# Editing a minibinder against a helix-turn-helix regulator

The target is a helix-turn-helix transcriptional regulator from Actinomycetes.

Target sequence: MQGSAAGADGRPWDGAVLLEPGWLVYLGWFATAPAHLHSAWQLLLAAEGEVTLRTPEGVARTLTAAVIPARAPHVTVARRARGVMLWLDARSAAAQALDARFAGPPAGRDPADRVSVAAWAEAGGAFAGPAGDLVRGLSPATASRRELTDALRPLLTAVSDLPGEAVAPRPRHPALTDALALLPRLAGGPVTLGQLAAEVGLSASRLGRLFTDELGLSFTDCRRWARLRRAMEEVRHGASLTRAASAAGFTDSAHLTRVTREMFGLSPSFLATSVRWL

Starting binder: MKDEILEKFSGDPELALIVKSYLIDWGYRDDYPEYLQELIDLGASEEEIEAFKEQHRKWLEEEQ

All structures and effects on binding described here are computed, not measured.

## Trial 1: Glu14Arg

Problem: What does reversing a charge in the binder's second helix do?

Solution: Glu14Arg scores below the starting design, which is kept. Neither has a reliable pose, so contacts cannot explain the difference.

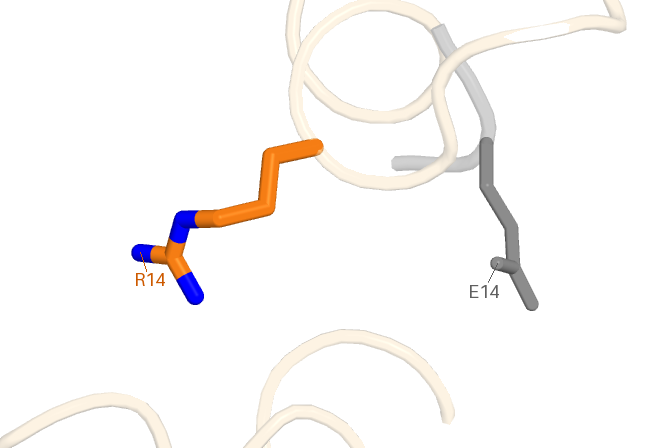
Glu14Arg, with no target residue near enough to draw; close-ups show old side chains gray, new ones orange and target residues blue. Dashes in these pictures mark polar contacts in a single prediction; the text follows the consensus of the predictions, so the two can differ.

## Trial 2: Asp12Asn, Trp26Pro, Glu34Asp

Problem: How do two loop edits fare alongside a shorter acid in helix 3?

Solution: They score above the start and are kept. A credible pose appears, with Pro26 against target Glu262 and Asp34 forming a salt bridge to target Arg223. Asn12 makes no lasting contact. No single edit can take the credit.

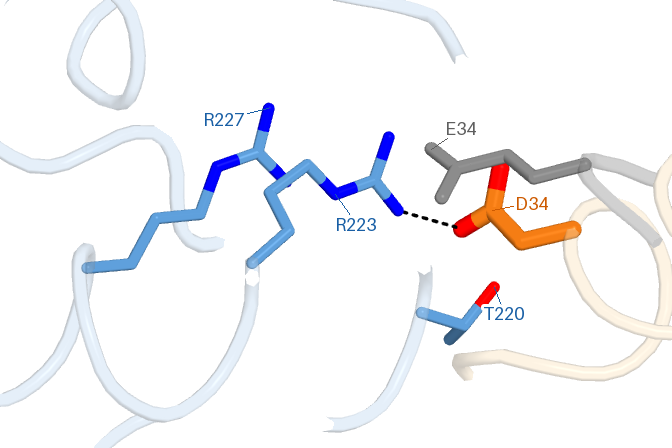
Glu34Asp with target Thr220, Arg223 and Arg227.

## Trial 3: Ile18Asp

Problem: What if a hydrophobic residue in helix 2 becomes acidic?

Solution: Ile18Asp scores below the best design so far and is dropped. Ile18 only grazes target Ser218, yet the pose becomes uncertain without it. Its nonpolar side chain may support the binder's fold.

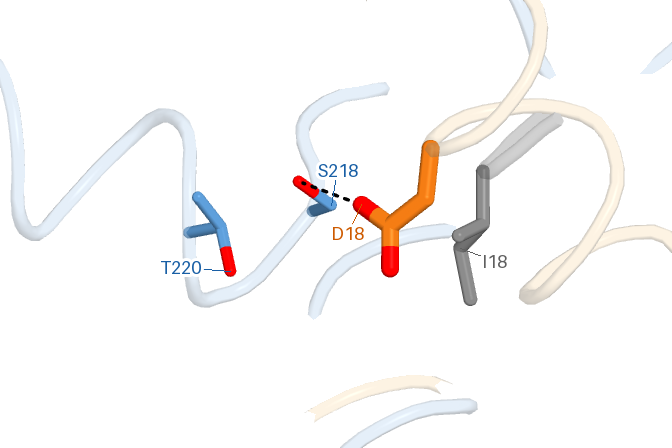
Ile18Asp with target Ser218 and Thr220.

## Trial 4: Pro13Arg, Asp30Trp

Problem: How does arginine in helix 2 combine with tryptophan in helix 3?

Solution: The pair scores about level with the best design so far and is not kept. Arg13 loses proline's contact with target Gly108. Trp30 lies against target Thr251, Ala254, His255 and Arg258, but gives up aspartate's salt bridge to Arg258. The extra packing may offset that loss.

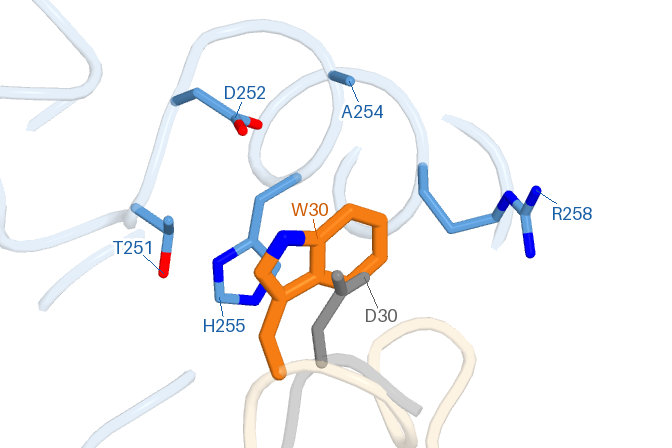
Asp30Trp with target Thr251, Ala254, His255 and Arg258.

## Trial 5: Asp30Glu

Problem: Does one more methylene on this helix 3 acid matter?

Solution: Asp30Glu scores far above the best design so far and is kept. Glutamate retains the contact with target His255 and the bridge to Arg258 while also reaching Thr251. The backbone of binder Pro26 gains a hydrogen bond to Arg258. The longer acid probably allows a closer fit without sacrificing charge pairing.

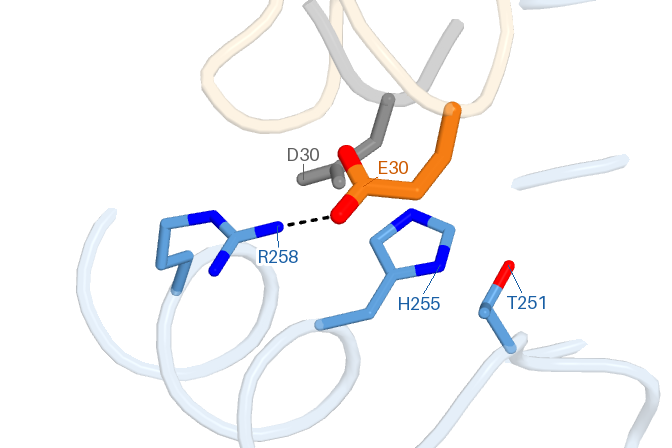
Asp30Glu with target Thr251, His255 and Arg258.

## Trial 6: Ile24Val, Pro26Lys, Asp41Ser

Problem: What follows from shrinking two helical residues and putting lysine in the loop?

Solution: The variant scores far below the best design so far and is discarded. Val24 trades target Arg71 for Glu262, and Ser41 adds a backbone hydrogen bond to target Ser205. Lys26 loses proline's hold on target Arg258, Val259 and Glu262, a plausible but unisolated cause.

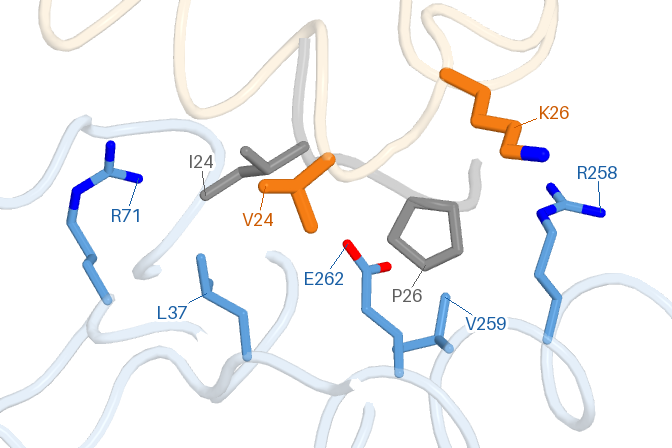
Ile24Val and Pro26Lys with target Leu37, Arg71, Arg258, Val259 and Glu262.

## Trial 7: Pro13Arg, Glu14Asp, Asp34Pro

Problem: What happens when two edits early in helix 2 accompany proline in helix 3?

Solution: Together they score far below the best design so far and are dropped. No dependable pose remains. Pro13 only brushes target Gly108 and Glu14 rests on Arg209, while Asp34 bridges to Arg223. Proline at 34 removes that charge and may distort the helix.

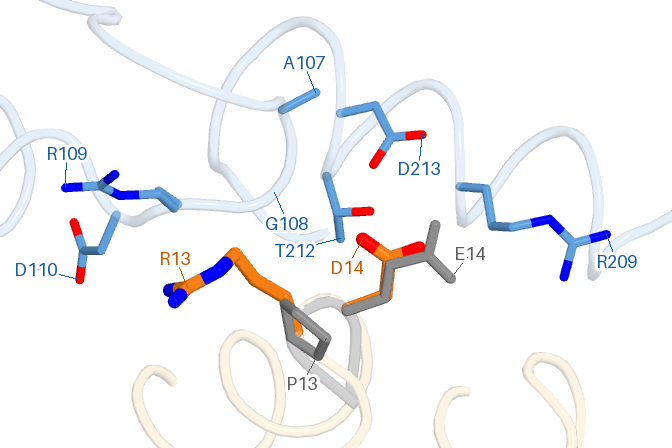
Glu14Asp and Pro13Arg with target Gly108, Arg209, Thr212 and Asp213.

## Trial 8: Ile5Val

Problem: Does trimming a side chain in helix 1 matter?

Solution: Ile5Val scores below the best design so far and is not kept. Neither residue steadily touches the target, but binder Ile18, Pro26 and Asp31 lose packing elsewhere. The effect appears indirect, perhaps through the fold.

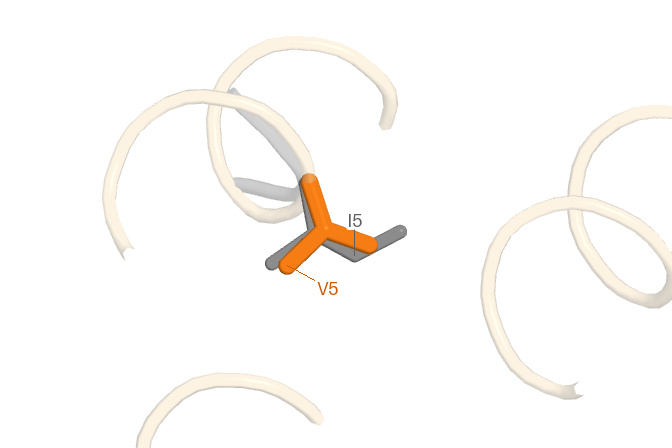
Ile5Val, with no target residue near enough to draw.

## Trial 9: Asp41Glu, Leu42Gly

Problem: How does helix 3 respond to a longer acid beside a glycine?

Solution: This pair scores far below the best design so far and is discarded. Glu41 stays against target Ala204 and adds a backbone hydrogen bond with Ser205, but Gly42 loses leucine's packing on target Gly208. Binder Lys20 also loses its bridge to target Asp110. Glycine may loosen the helix, though neither edit is tested alone.

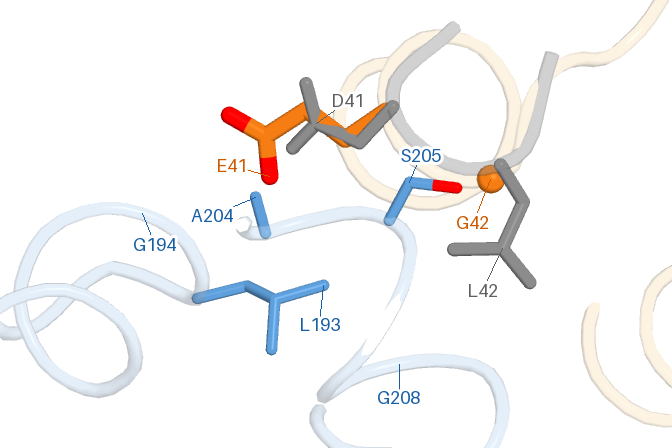
Asp41Glu and Leu42Gly with target Leu193, Ala204, Ser205 and Gly208.

## Trial 10: Ile18Ser, Asp31His, Asp41Leu

Problem: What comes of making position 18 polar and replacing two helix 3 acids?

Solution: The result scores far below the best design so far and is dropped. With the pose uncertain, Ile18's contact with target Ser218, Asp31's bridge to Arg223 and Asp41's contact with Ala204 have no clear replacements. Any of the edits could contribute.

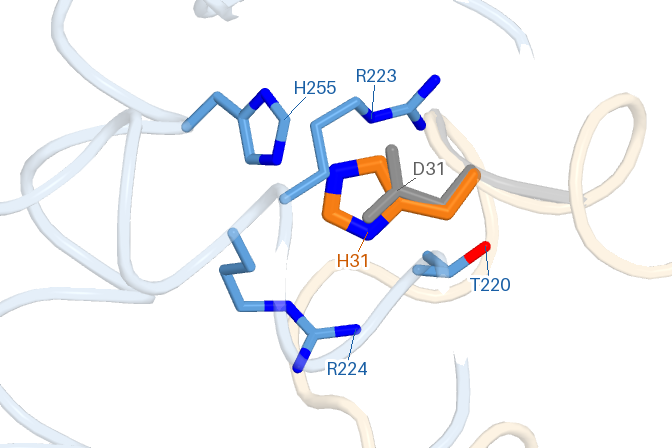
Asp31His with target Thr220, Arg223, Arg224 and His255.

## Trial 11: Glu14Pro, Glu30Asp, Glu38Arg

Problem: How does the binder fare when these helical glutamates are replaced?

Solution: It scores far below the best design so far, so the glutamates stay. The pose is unreliable. Glu14 becomes a helix-straining proline, and position 30 reverts to the less favored acid. Arginine also cannot accept the hydrogen bonds that Glu38 makes with target Phe219 and Thr220.

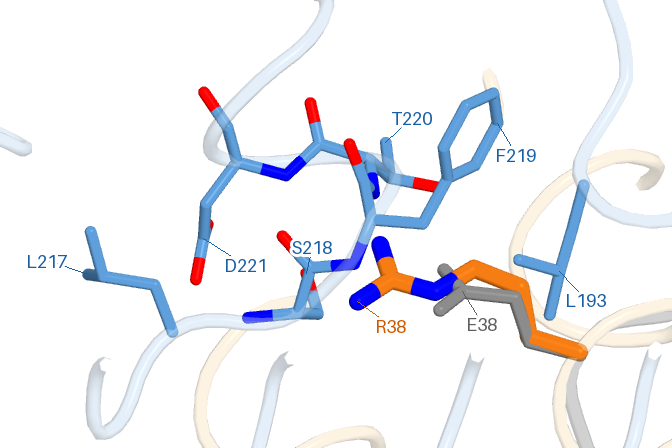
Glu38Arg with target Ser218, Phe219, Thr220 and Asp221.

## Trial 12: Glu30Arg, Asp41Glu

Problem: What if helix 3 has one acid reversed in charge and another lengthened?

Solution: These edits score far below the best design so far and are discarded. No convincing pose forms. Arg30 would probably repel target Arg258, glutamate's former partner, though Glu41, replacing the aspartate beside target Ala204, may share the blame.

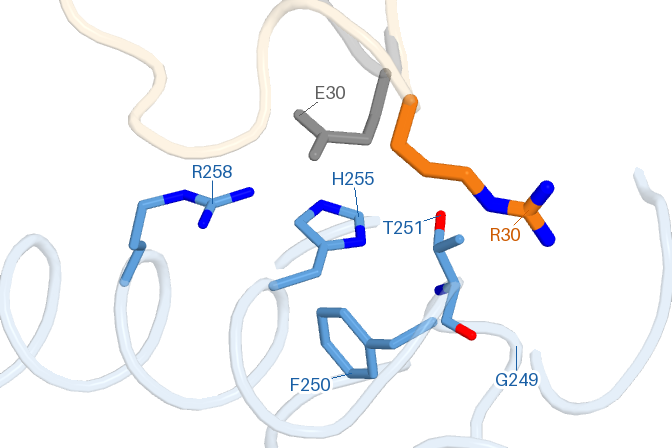
Glu30Arg with target Thr251, His255 and Arg258.

## Trial 13: Asn12Asp, Glu14Ala, Ile24Met

Problem: What do a restored loop acid and two nonpolar replacements in helix 2 bring?

Solution: The combination scores above the best design so far and is kept. Asp12 bridges to target Arg209, whereas asparagine has no steady partner. Ala14 nestles against target Thr212 and removes an acid near Asp213, probably easing repulsion. Met24 keeps target Leu37 and exchanges Arg71 for Pro73. Their separate contributions are unknown.

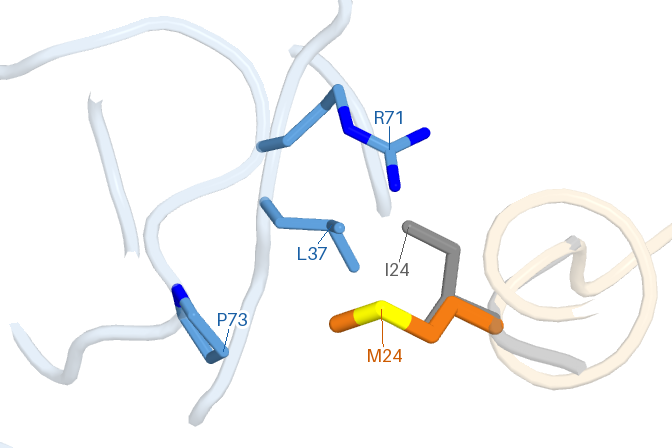
Ile24Met with target Leu37, Arg71 and Pro73.

## Trial 14: Ile18Val, Gly27Glu

Problem: How does a smaller hydrophobic residue in helix 2 pair with a new loop acid?

Solution: The pair scores above the best design so far and is kept. Val18, like isoleucine, just grazes target Ser218. Where glycine scarcely reaches target His255, Glu27 packs against His255 and Arg258 and bridges to the latter. This plausibly outweighs binder Pro26 losing Arg258, although Glu27 is not tested alone.

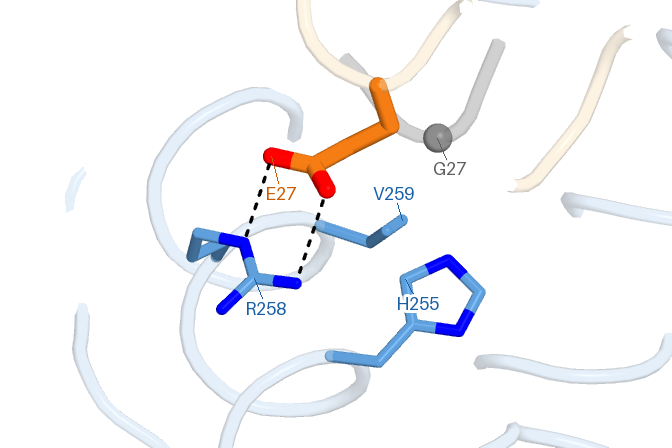
Gly27Glu with target His255, Arg258 and Val259.

## Trial 15: Glu38Trp

Problem: What does an aromatic ring do in place of this helix 3 acid?

Solution: Glu38Trp scores far below the best design so far and is dropped. Glutamate hydrogen-bonds to the backbone of target Phe219 and Thr220, and to Thr220's side chain. Tryptophan cannot reproduce that network, which probably explains why the pose becomes uncertain.

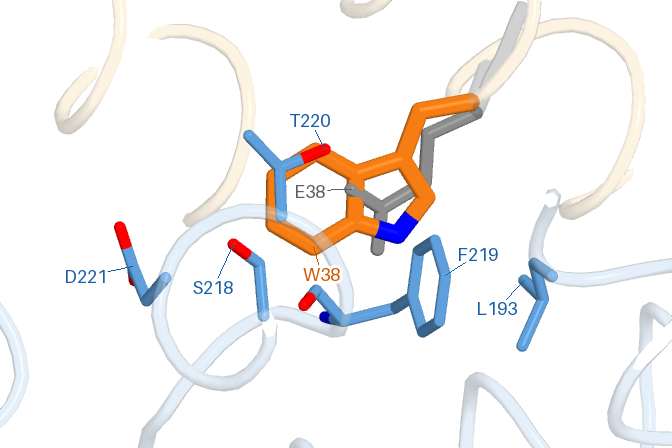
Glu38Trp with target Leu193, Phe219 and Thr220.

## Trial 16: Lys20Arg, Met24Asp

Problem: What follows when helix 2 receives a bulkier base and a new acid?

Solution: The variant scores far below the best design so far and is discarded. It has no trustworthy pose. Lys20 bridges to target Asp110 and Asp113 close to Arg71, where arginine may fit poorly. Asp24 puts a charge where methionine meets nonpolar target Pro73. Either could be responsible.

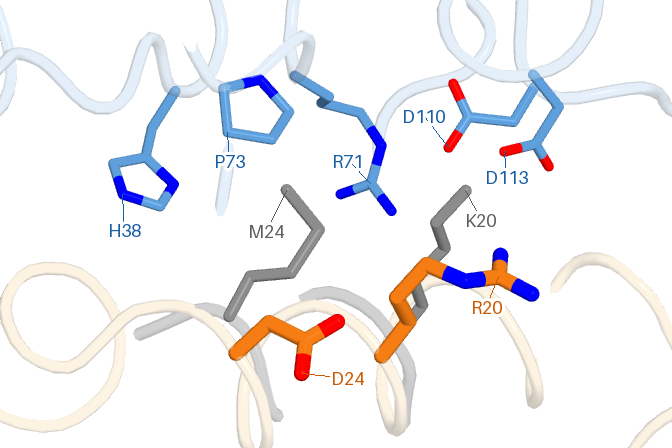
Met24Asp and Lys20Arg with target Arg71, Pro73, Asp110 and Asp113.

## What the target wants

The best design comes from trial 14 and scores far above the start, with a confidently predicted interface.

Final binder: MKDEILEKFSGDPALALVVKSYLMDPEYREDYPDYLQELIDLGASEEEIEAFKEQHRKWLEEEQ

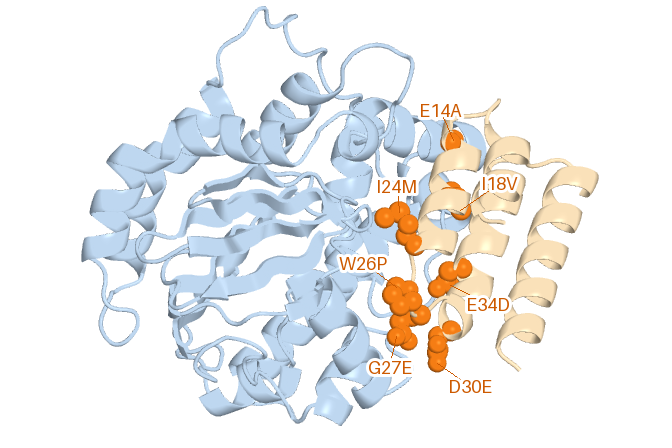
The final complex, with the target pale blue, the binder pale orange and side chains that differ from the start as orange spheres.

The predictions favor binder acids facing the target's arginines: Asp12 at Arg209, Asp25 and Asp31 at Arg224, Asp34 at Arg223, and Glu27 and Glu30 at Arg258. Single edits support glutamate over aspartate at position 30, and over tryptophan at 38, where it bonds to the target backbone. Binder Lys20 supplies the opposite charge for target Asp110 and Asp113.

Nonpolar binder residues complete the modelled fit: small Ala14 at target Thr212, Leu17 at Leu217, Met24 at Pro73, Pro26 at Glu262, and Leu42 at Leu193 and Gly208.

The predictions disfavor shortening binder Ile5 or making position 18 acidic, despite their minimal target contact. Combined edits also suggest avoiding positive charge near target Arg258, an acid at binder position 24, and new prolines or glycines in the binding helices.